Side-chain swaps in a minibinder for a Blautia HPr domain-containing protein

The starting design is a 91-residue minibinder that rests its first and fourth helices against the target, an HPr domain-containing protein from Blautia. Every structure and binding outcome described here comes from computation, and none is measured.

Target sequence: MKKQTITISDLEKSCKHPFSELVGTACRFQSKILLSCGETQINAKSIMGVMAFNLSPGTSIDIIAEGPDEDMAVKAIEAFLLCR

Starting binder: SNASVEDKIEEFIILLNLMAKFYPDEGGDVFRELANALKDGKGATISSLKEAKKKLKKIRNKSDIDEEFRNALQGLIRMVERIIALAEENS

A model of the two together, with the target as the first chain:
């Protein structure tokens, strides 16, 4: 299991469809991917979950991945949310 | 910046159509109607975005809606509020 805490950047400046692209990025990996903020935890591969999650700039969240490609999954999601 | 607002309206329309598909009984006609009204560039005005927000809040305020549906709907409301703010800054 890999866990990384990040502060979300301004995705609107670098991404046309941040909700769809986040889900698309997460779906490239075999690992289970969760986004967590306080008591709220959602499946990053679910568009309905991602829609419900607060992706506003400045939000501090945890990226949690578990599976055969968990290191790559965390790095890819981190890079996306940091506009890298 | 105009491209950024238009891009966000495009995603909002996509998500409205998905809401109509996933929740046909909870507001499906309203979601599809809003998506269609915004699809034409002439329909995507600050006034029409504010109307969409108003209708989404009406659905959210119903007393017996599913928590998962309400949470997705709150996400849509946050999104349209952000689009309105950006459009007003550019006007």
């Amino acid at each position: 299991m890999k866990k990384q805490t990040i502060t979300i950047s301004d995705l609107e400046k670098s991404c046309k469809h941040p909700f769809s692209e986040l889900v698309g990025t997460a779906c490239r990996f075999q690992s289970k991917i969760l986004l967590s903020c306080g008591e709220t935890q959602i499946n990053a591969k679910s568009i309905m979950g991602v829609m419900a999650f607060n992706l506003s700039p400045g939000t501090s969240i945890d990226i949690i991945a578990e599976g055969p490609d968990e290191d790559m999954a965390v790095k890819a999601i981190e890079a996306f949310l940091l506009c890298r | 910046s105009n491209a950024s607002v238009e891009d966000k309206i495009e995603e909002f329309i996509i998500l409205l159509n998905l809401m109509a598909k996933f929740y046909p009984d909870e507001g499906g006609d309203v979601f599809r109607e809003l998506a269609n009204a915004l699809k034409d560039g002439k329909g995507a005005t600050i006034s029409s975005l504010k109307e969409a927000k108003k209708k989404l809040k009406k659905i959210r305020n119903k007393s017996d809606i599913d928590e998962e549906f309400r949470n997705a709907l709150q996400g849509l409301i946050r999104m349209v509020e952000r689009i309105i703010a950006l459009a007003e800054e550019n006007s």

On helix 1, binder D7, K8 and E11 meet the target between E12 and S20, while L15, L18, M19 and F22 cover a nonpolar patch formed by target F19, I47, M48 and M51. Helix 4 adds L76 against target M51, M79 against target F19 and a salt bridge from R82 to target E12. All swaps are in the binder, and each variant is compared with the parent, the best design up to that point.

The first variant is E11D. Binder E11 lies against target H17 and F19 and hydrogen bonds to S20 and the backbone of F19 and S20. Carrying E11D, the binder is predicted to bind far worse than the parent, and no reliable pose emerges. Aspartate keeps the charge but is one carbon shorter, so it probably cannot reach the backbone.

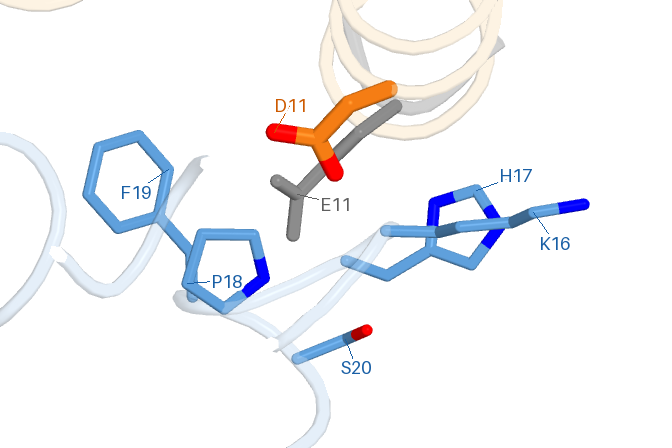
E11D beside target H17, F19 and S20, with the old side chain gray, the new one orange and target residues blue. Only one of the repeated predictions is pictured each time, with dashes for its possible hydrogen bonds; the discussion ignores those that don't recur across predictions.

Y23A + E68Q alters a loop tyrosine that grazes target M48 and a helix 4 glutamate with no lasting target contact. Predicted binding rises, and this variant becomes the parent. A23 has no stable contact, Q68 brushes target S46 and M48, binder A72 now meets M48, and binder K8 gains a salt bridge to target E12. Removing bulk or charge near M48 may help helix 4 settle, but neither swap is tested alone.

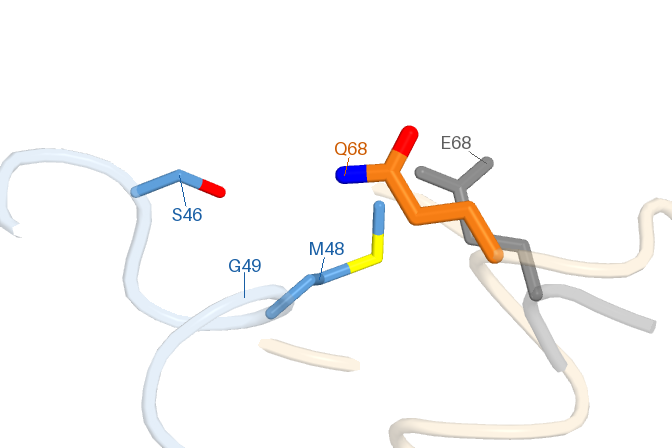
E68Q near target S46, M48 and G49.

E11N puts a neutral amide in place of the glutamate bonded to target F19 and S20. The binder is now expected to engage the target far less readily, and it finds no dependable pose. Asparagine can hydrogen bond, but it probably lacks both the reach and the charge for this site.

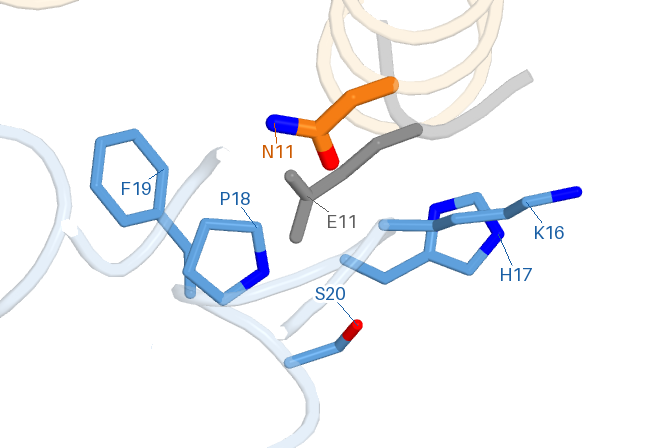
E11N beside target H17, F19 and S20.

E11Y + F69D replaces the same glutamate along with a helix 4 phenylalanine that rests on target M48. With this pair, modelled binding is far worse than the parent's, and the pose is uncertain. Tyrosine is a bulky substitute for a carboxylate, and aspartate puts charge beside a methionine, so either could be responsible.

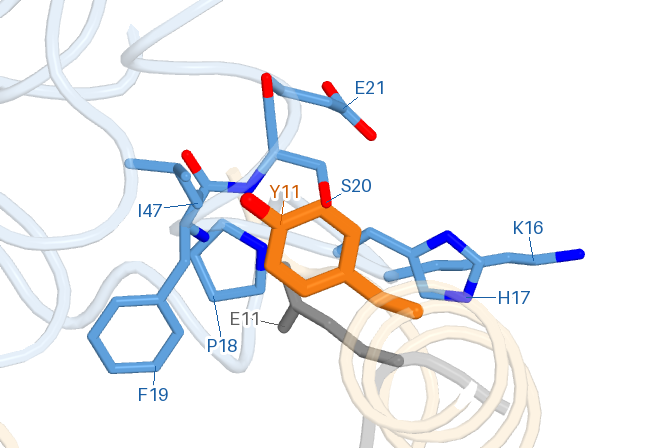
E11Y near target H17, F19 and S20, with the variant laid onto the earlier design's pose.

F22E changes a helix 1 ring that packs against target I47 and M48. Computed binding goes up, and the swap is carried forward. E22 still touches both residues and adds hydrogen bonds to their backbone and to target S46. I47 and M48 begin a helix, where backbone NH groups lack internal partners, so the carboxylate likely caps that helix as a phenyl ring cannot.

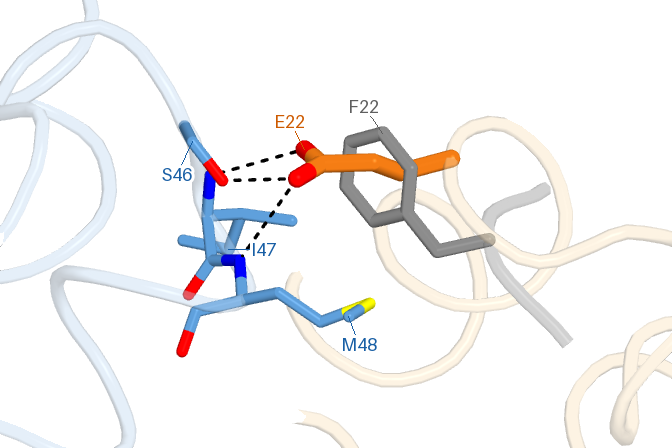
F22E beside target S46, I47 and M48, with the old binder laid onto the new pose.

D7I + L18D swaps an aspartate lying on target K16 and a leucine lying on target I47. The binder is predicted to bind about as before, and the parent stays. I7 keeps the K16 contact and makes a backbone hydrogen bond to target H17, while D18 still touches I47. Both positions appear tolerant, although opposing effects could cancel.

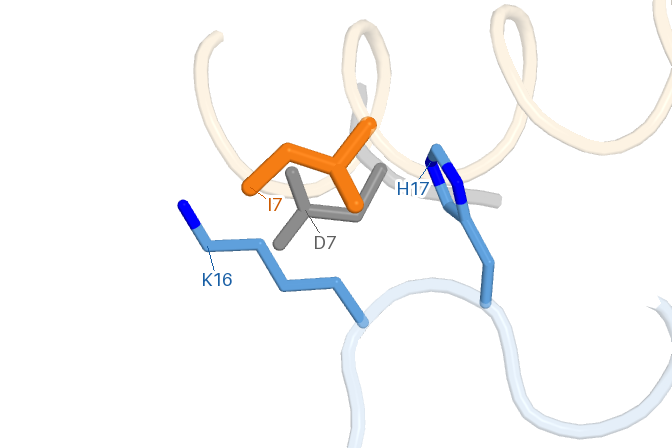
D7I beside target K16 and H17.

E11M + N17D replaces the glutamate at target F19 and S20, together with a binder asparagine that has no regular target contact. Carrying both, the binder is expected to bind far worse than the parent. M11 lies against target H17 and P18 without the hydrogen bonds, and D17 makes no stable contact. The lost bonds are the likelier cause, since methionine offers length but no carboxylate.

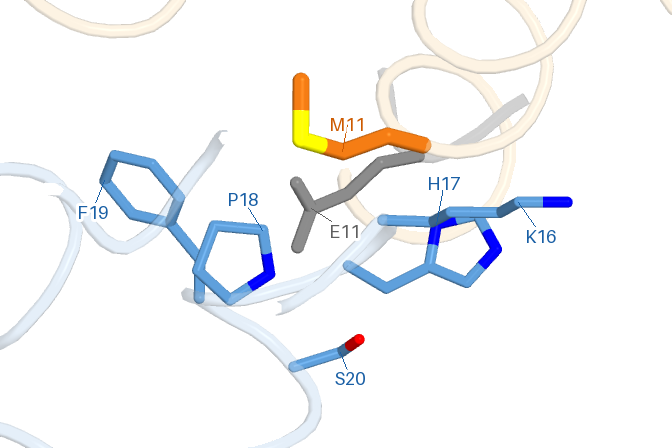
E11M beside target H17, P18, F19 and S20.

E11W + R82Y changes E11, with its backbone bonds, and the helix 4 arginine paired with target E12. Predicted binding falls steeply. W11 touches and hydrogen bonds to target H17 but does not hold F19 or S20, and Y82 only skims E12. A bond to H17 seems a poor replacement for the original ones, though the missing salt bridge may also count.

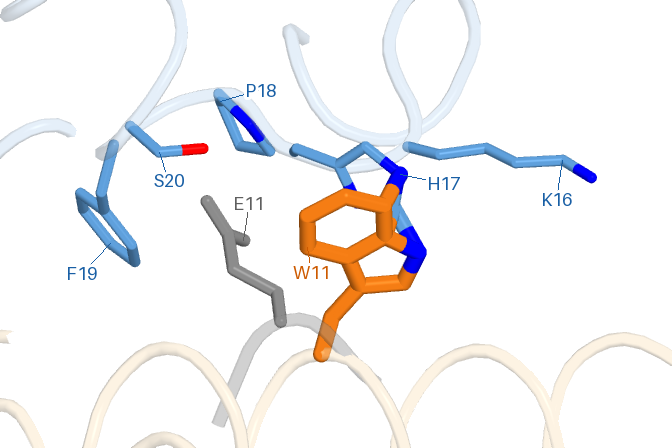
E11W beside target H17, F19 and S20.

E22D + R82I shortens the glutamate bonded to target S46, I47 and M48 and removes the arginine that pairs with target E12. In the model, the binder now takes to the target far less readily. D22 touches I47 and M48 without hydrogen bonding, and I82 has no lasting contact. Aspartate is probably too short to cap the helix, but its effect cannot be separated from the loss of the salt bridge.

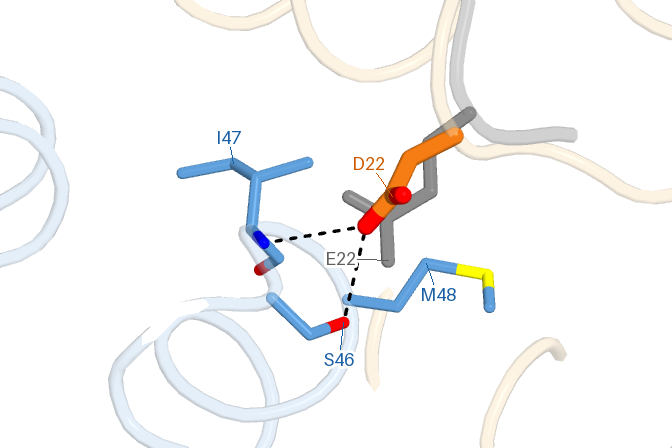
E22D beside target S46, I47 and M48.

E11L + L18F replaces the glutamate at target F19 and S20 and the leucine on target I47. With these swaps, computed binding is far worse than the parent's, and no credible pose results. Leucine cannot accept hydrogen bonds, which may be explanation enough, and the part played by F18 is unknown.

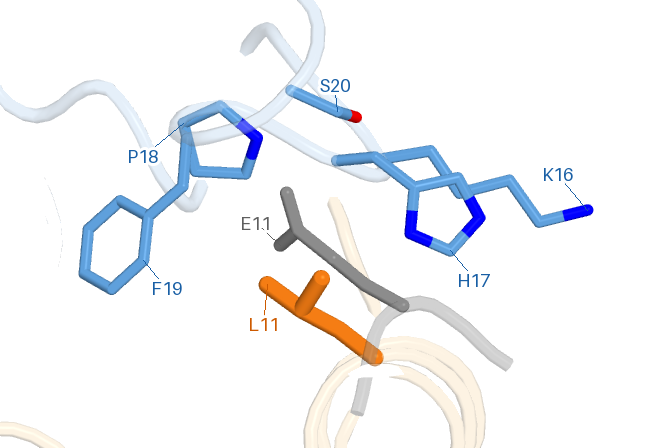
E11L beside target H17, F19 and S20.

A23K + L76Q changes a loop alanine that lightly touches target M48 and a helix 4 leucine on target M51. Predicted binding goes down. K23 packs against M48 and Q76 stays on M51, but binder E22 loses its hydrogen bond to target S46. Polar groups may suit these methionines poorly, or the lysine may disturb neighbouring E22.

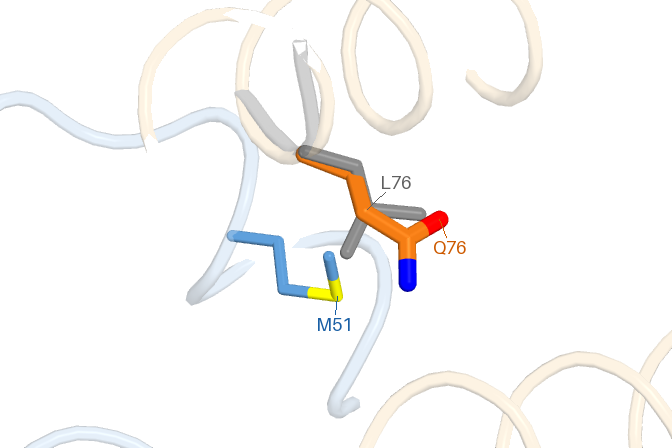
L76Q beside target M51.

D7H + E10V removes two helix 1 acids, which lie against target K16 and H17 respectively. The binder is now expected to bind less readily than the parent. H7 and V10 keep the same partners, so the contacts do not explain the decline. Losing two negative charges near a lysine and a histidine is one possibility.

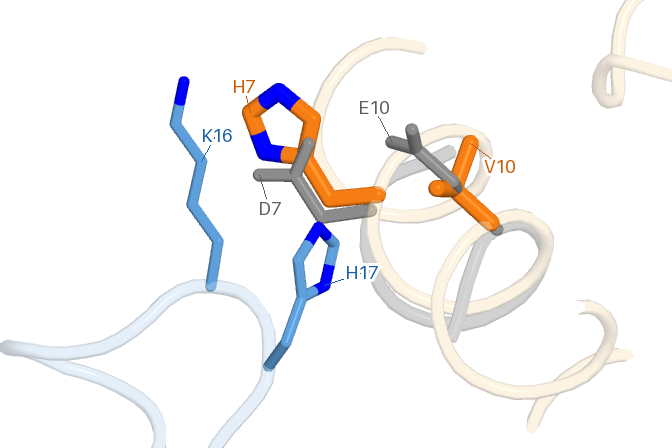
D7H + E10V beside target K16 and H17.

D7F + E11K replaces the aspartate on target K16 and the glutamate bonded to target F19 and S20. Carrying this pair, the binder is predicted to bind far worse and has no well-defined pose. F19 and S20 lie in the first turn of a helix, whose exposed NH groups should favor an acid and disfavor lysine. F7 may add to the loss.

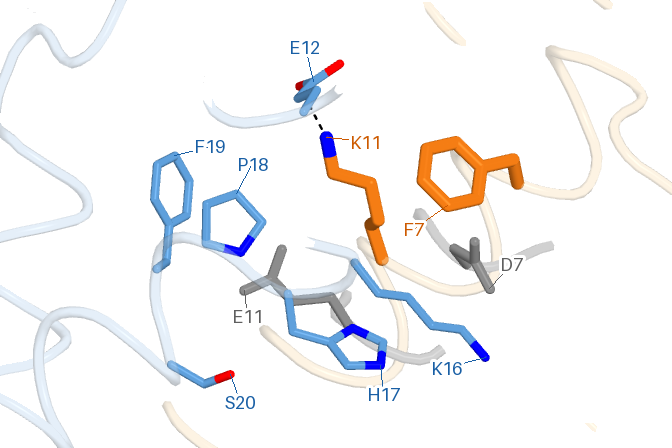
D7F + E11K near target K16, H17, F19 and S20.

E22D + A23P alters the glutamate at target S46, I47 and M48 and the adjacent alanine that grazes M48. Modelled binding drops sharply. Neither new residue keeps a stable target contact, and binder M19 leaves target I47 and M48 for M51. The shorter acid again fails to make the hydrogen bonds, and proline may also distort the loop.

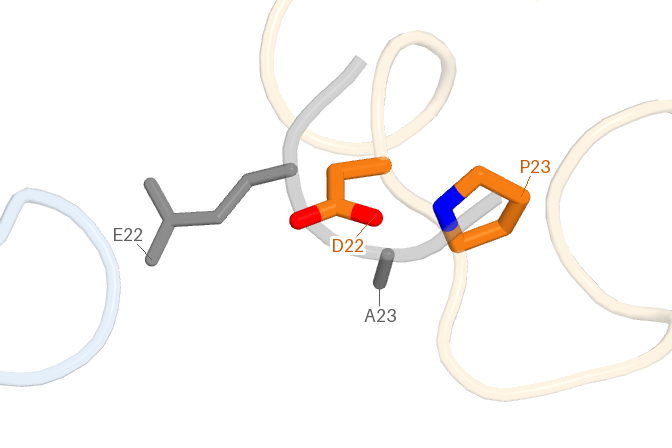
E22D + A23P, with the old binder laid onto the new pose and no target residue close enough to draw.

L18M + N71R changes the leucine on target I47 and a helix 4 asparagine that brushes target M51 and A52. The binder is predicted to bind more readily, and the variant becomes the parent. M18 reaches target S20 and V23 as well as I47, and R71 packs against A52. The longer, flexible side chains plausibly cover more surface, though the gain belongs to the pair.

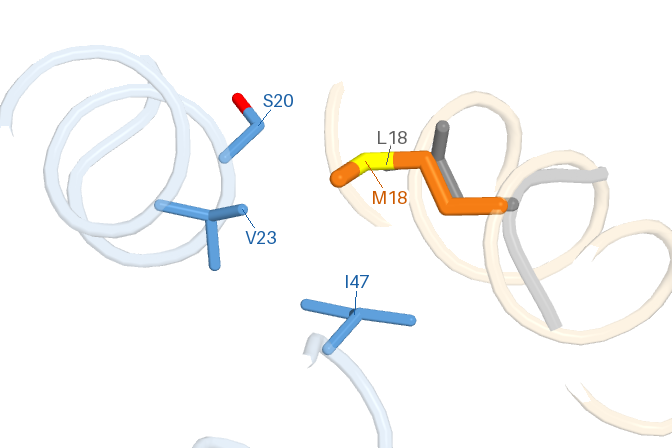
L18M beside target S20, V23 and I47.

L15A trims a leucine that touches target F19, S20, I47 and M51. Predicted binding is about level with the parent, which is retained. A15 only skims I47 and M51, while binder M79 gains contact with M51 and binder E11 gains a hydrogen bond to target S20. These adjustments may offset the lost packing.

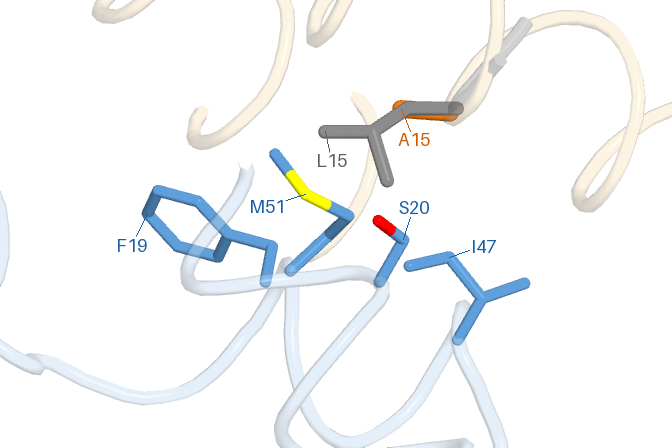
L15A beside target F19, S20, I47 and M51.

The best design overall carries L18M + F22E + Y23A + E68Q + N71R. It is predicted to bind far better than the starting design, and its interface is modelled with confidence.

Final binder: SNASVEDKIEEFIILLNMMAKEAPDEGGDVFRELANALKDGKGATISSLKEAKKKLKKIRNKSDIDEQFRRALQGLIRMVERIIALAEENS

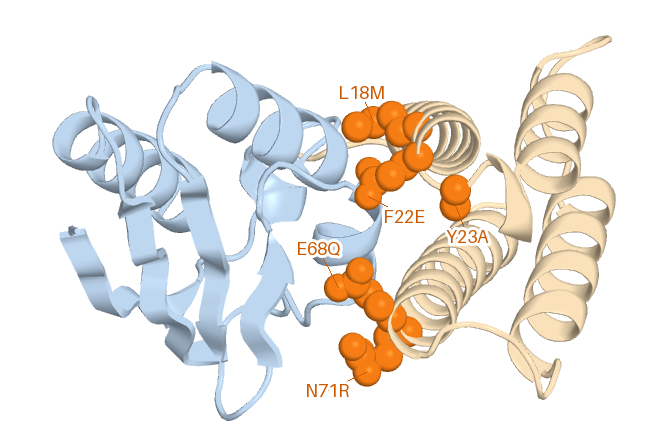
The final complex, with the target pale blue, the binder pale orange and side chains that differ from the start as orange spheres.

The predictions favor two binder glutamates, each apparently capping a target helix: E11 at the backbone of F19 and S20, and E22 at S46 and the backbone of I47 and M48. Every variant that replaces E11 fares far worse, as do both paired variants that shorten E22 to aspartate.

Around these acids, the models favor mostly nonpolar cover, with binder M18 on target V23 and I47, M19 on I47 and M48, F69 and A72 on M48, L76 on M51 and M79 on F19. Binder position 15 tolerates alanine despite its central location. At the edges, the best design sets R71 against target A52, K8 and R82 against target E12, and D7 and E10 beside target K16 and H17, although none is tested alone. The predictions argue against shortening or neutralizing either key glutamate and, less firmly, against removing the acids at binder positions 7 and 10 together or combining lysine at 23 with glutamine at 76.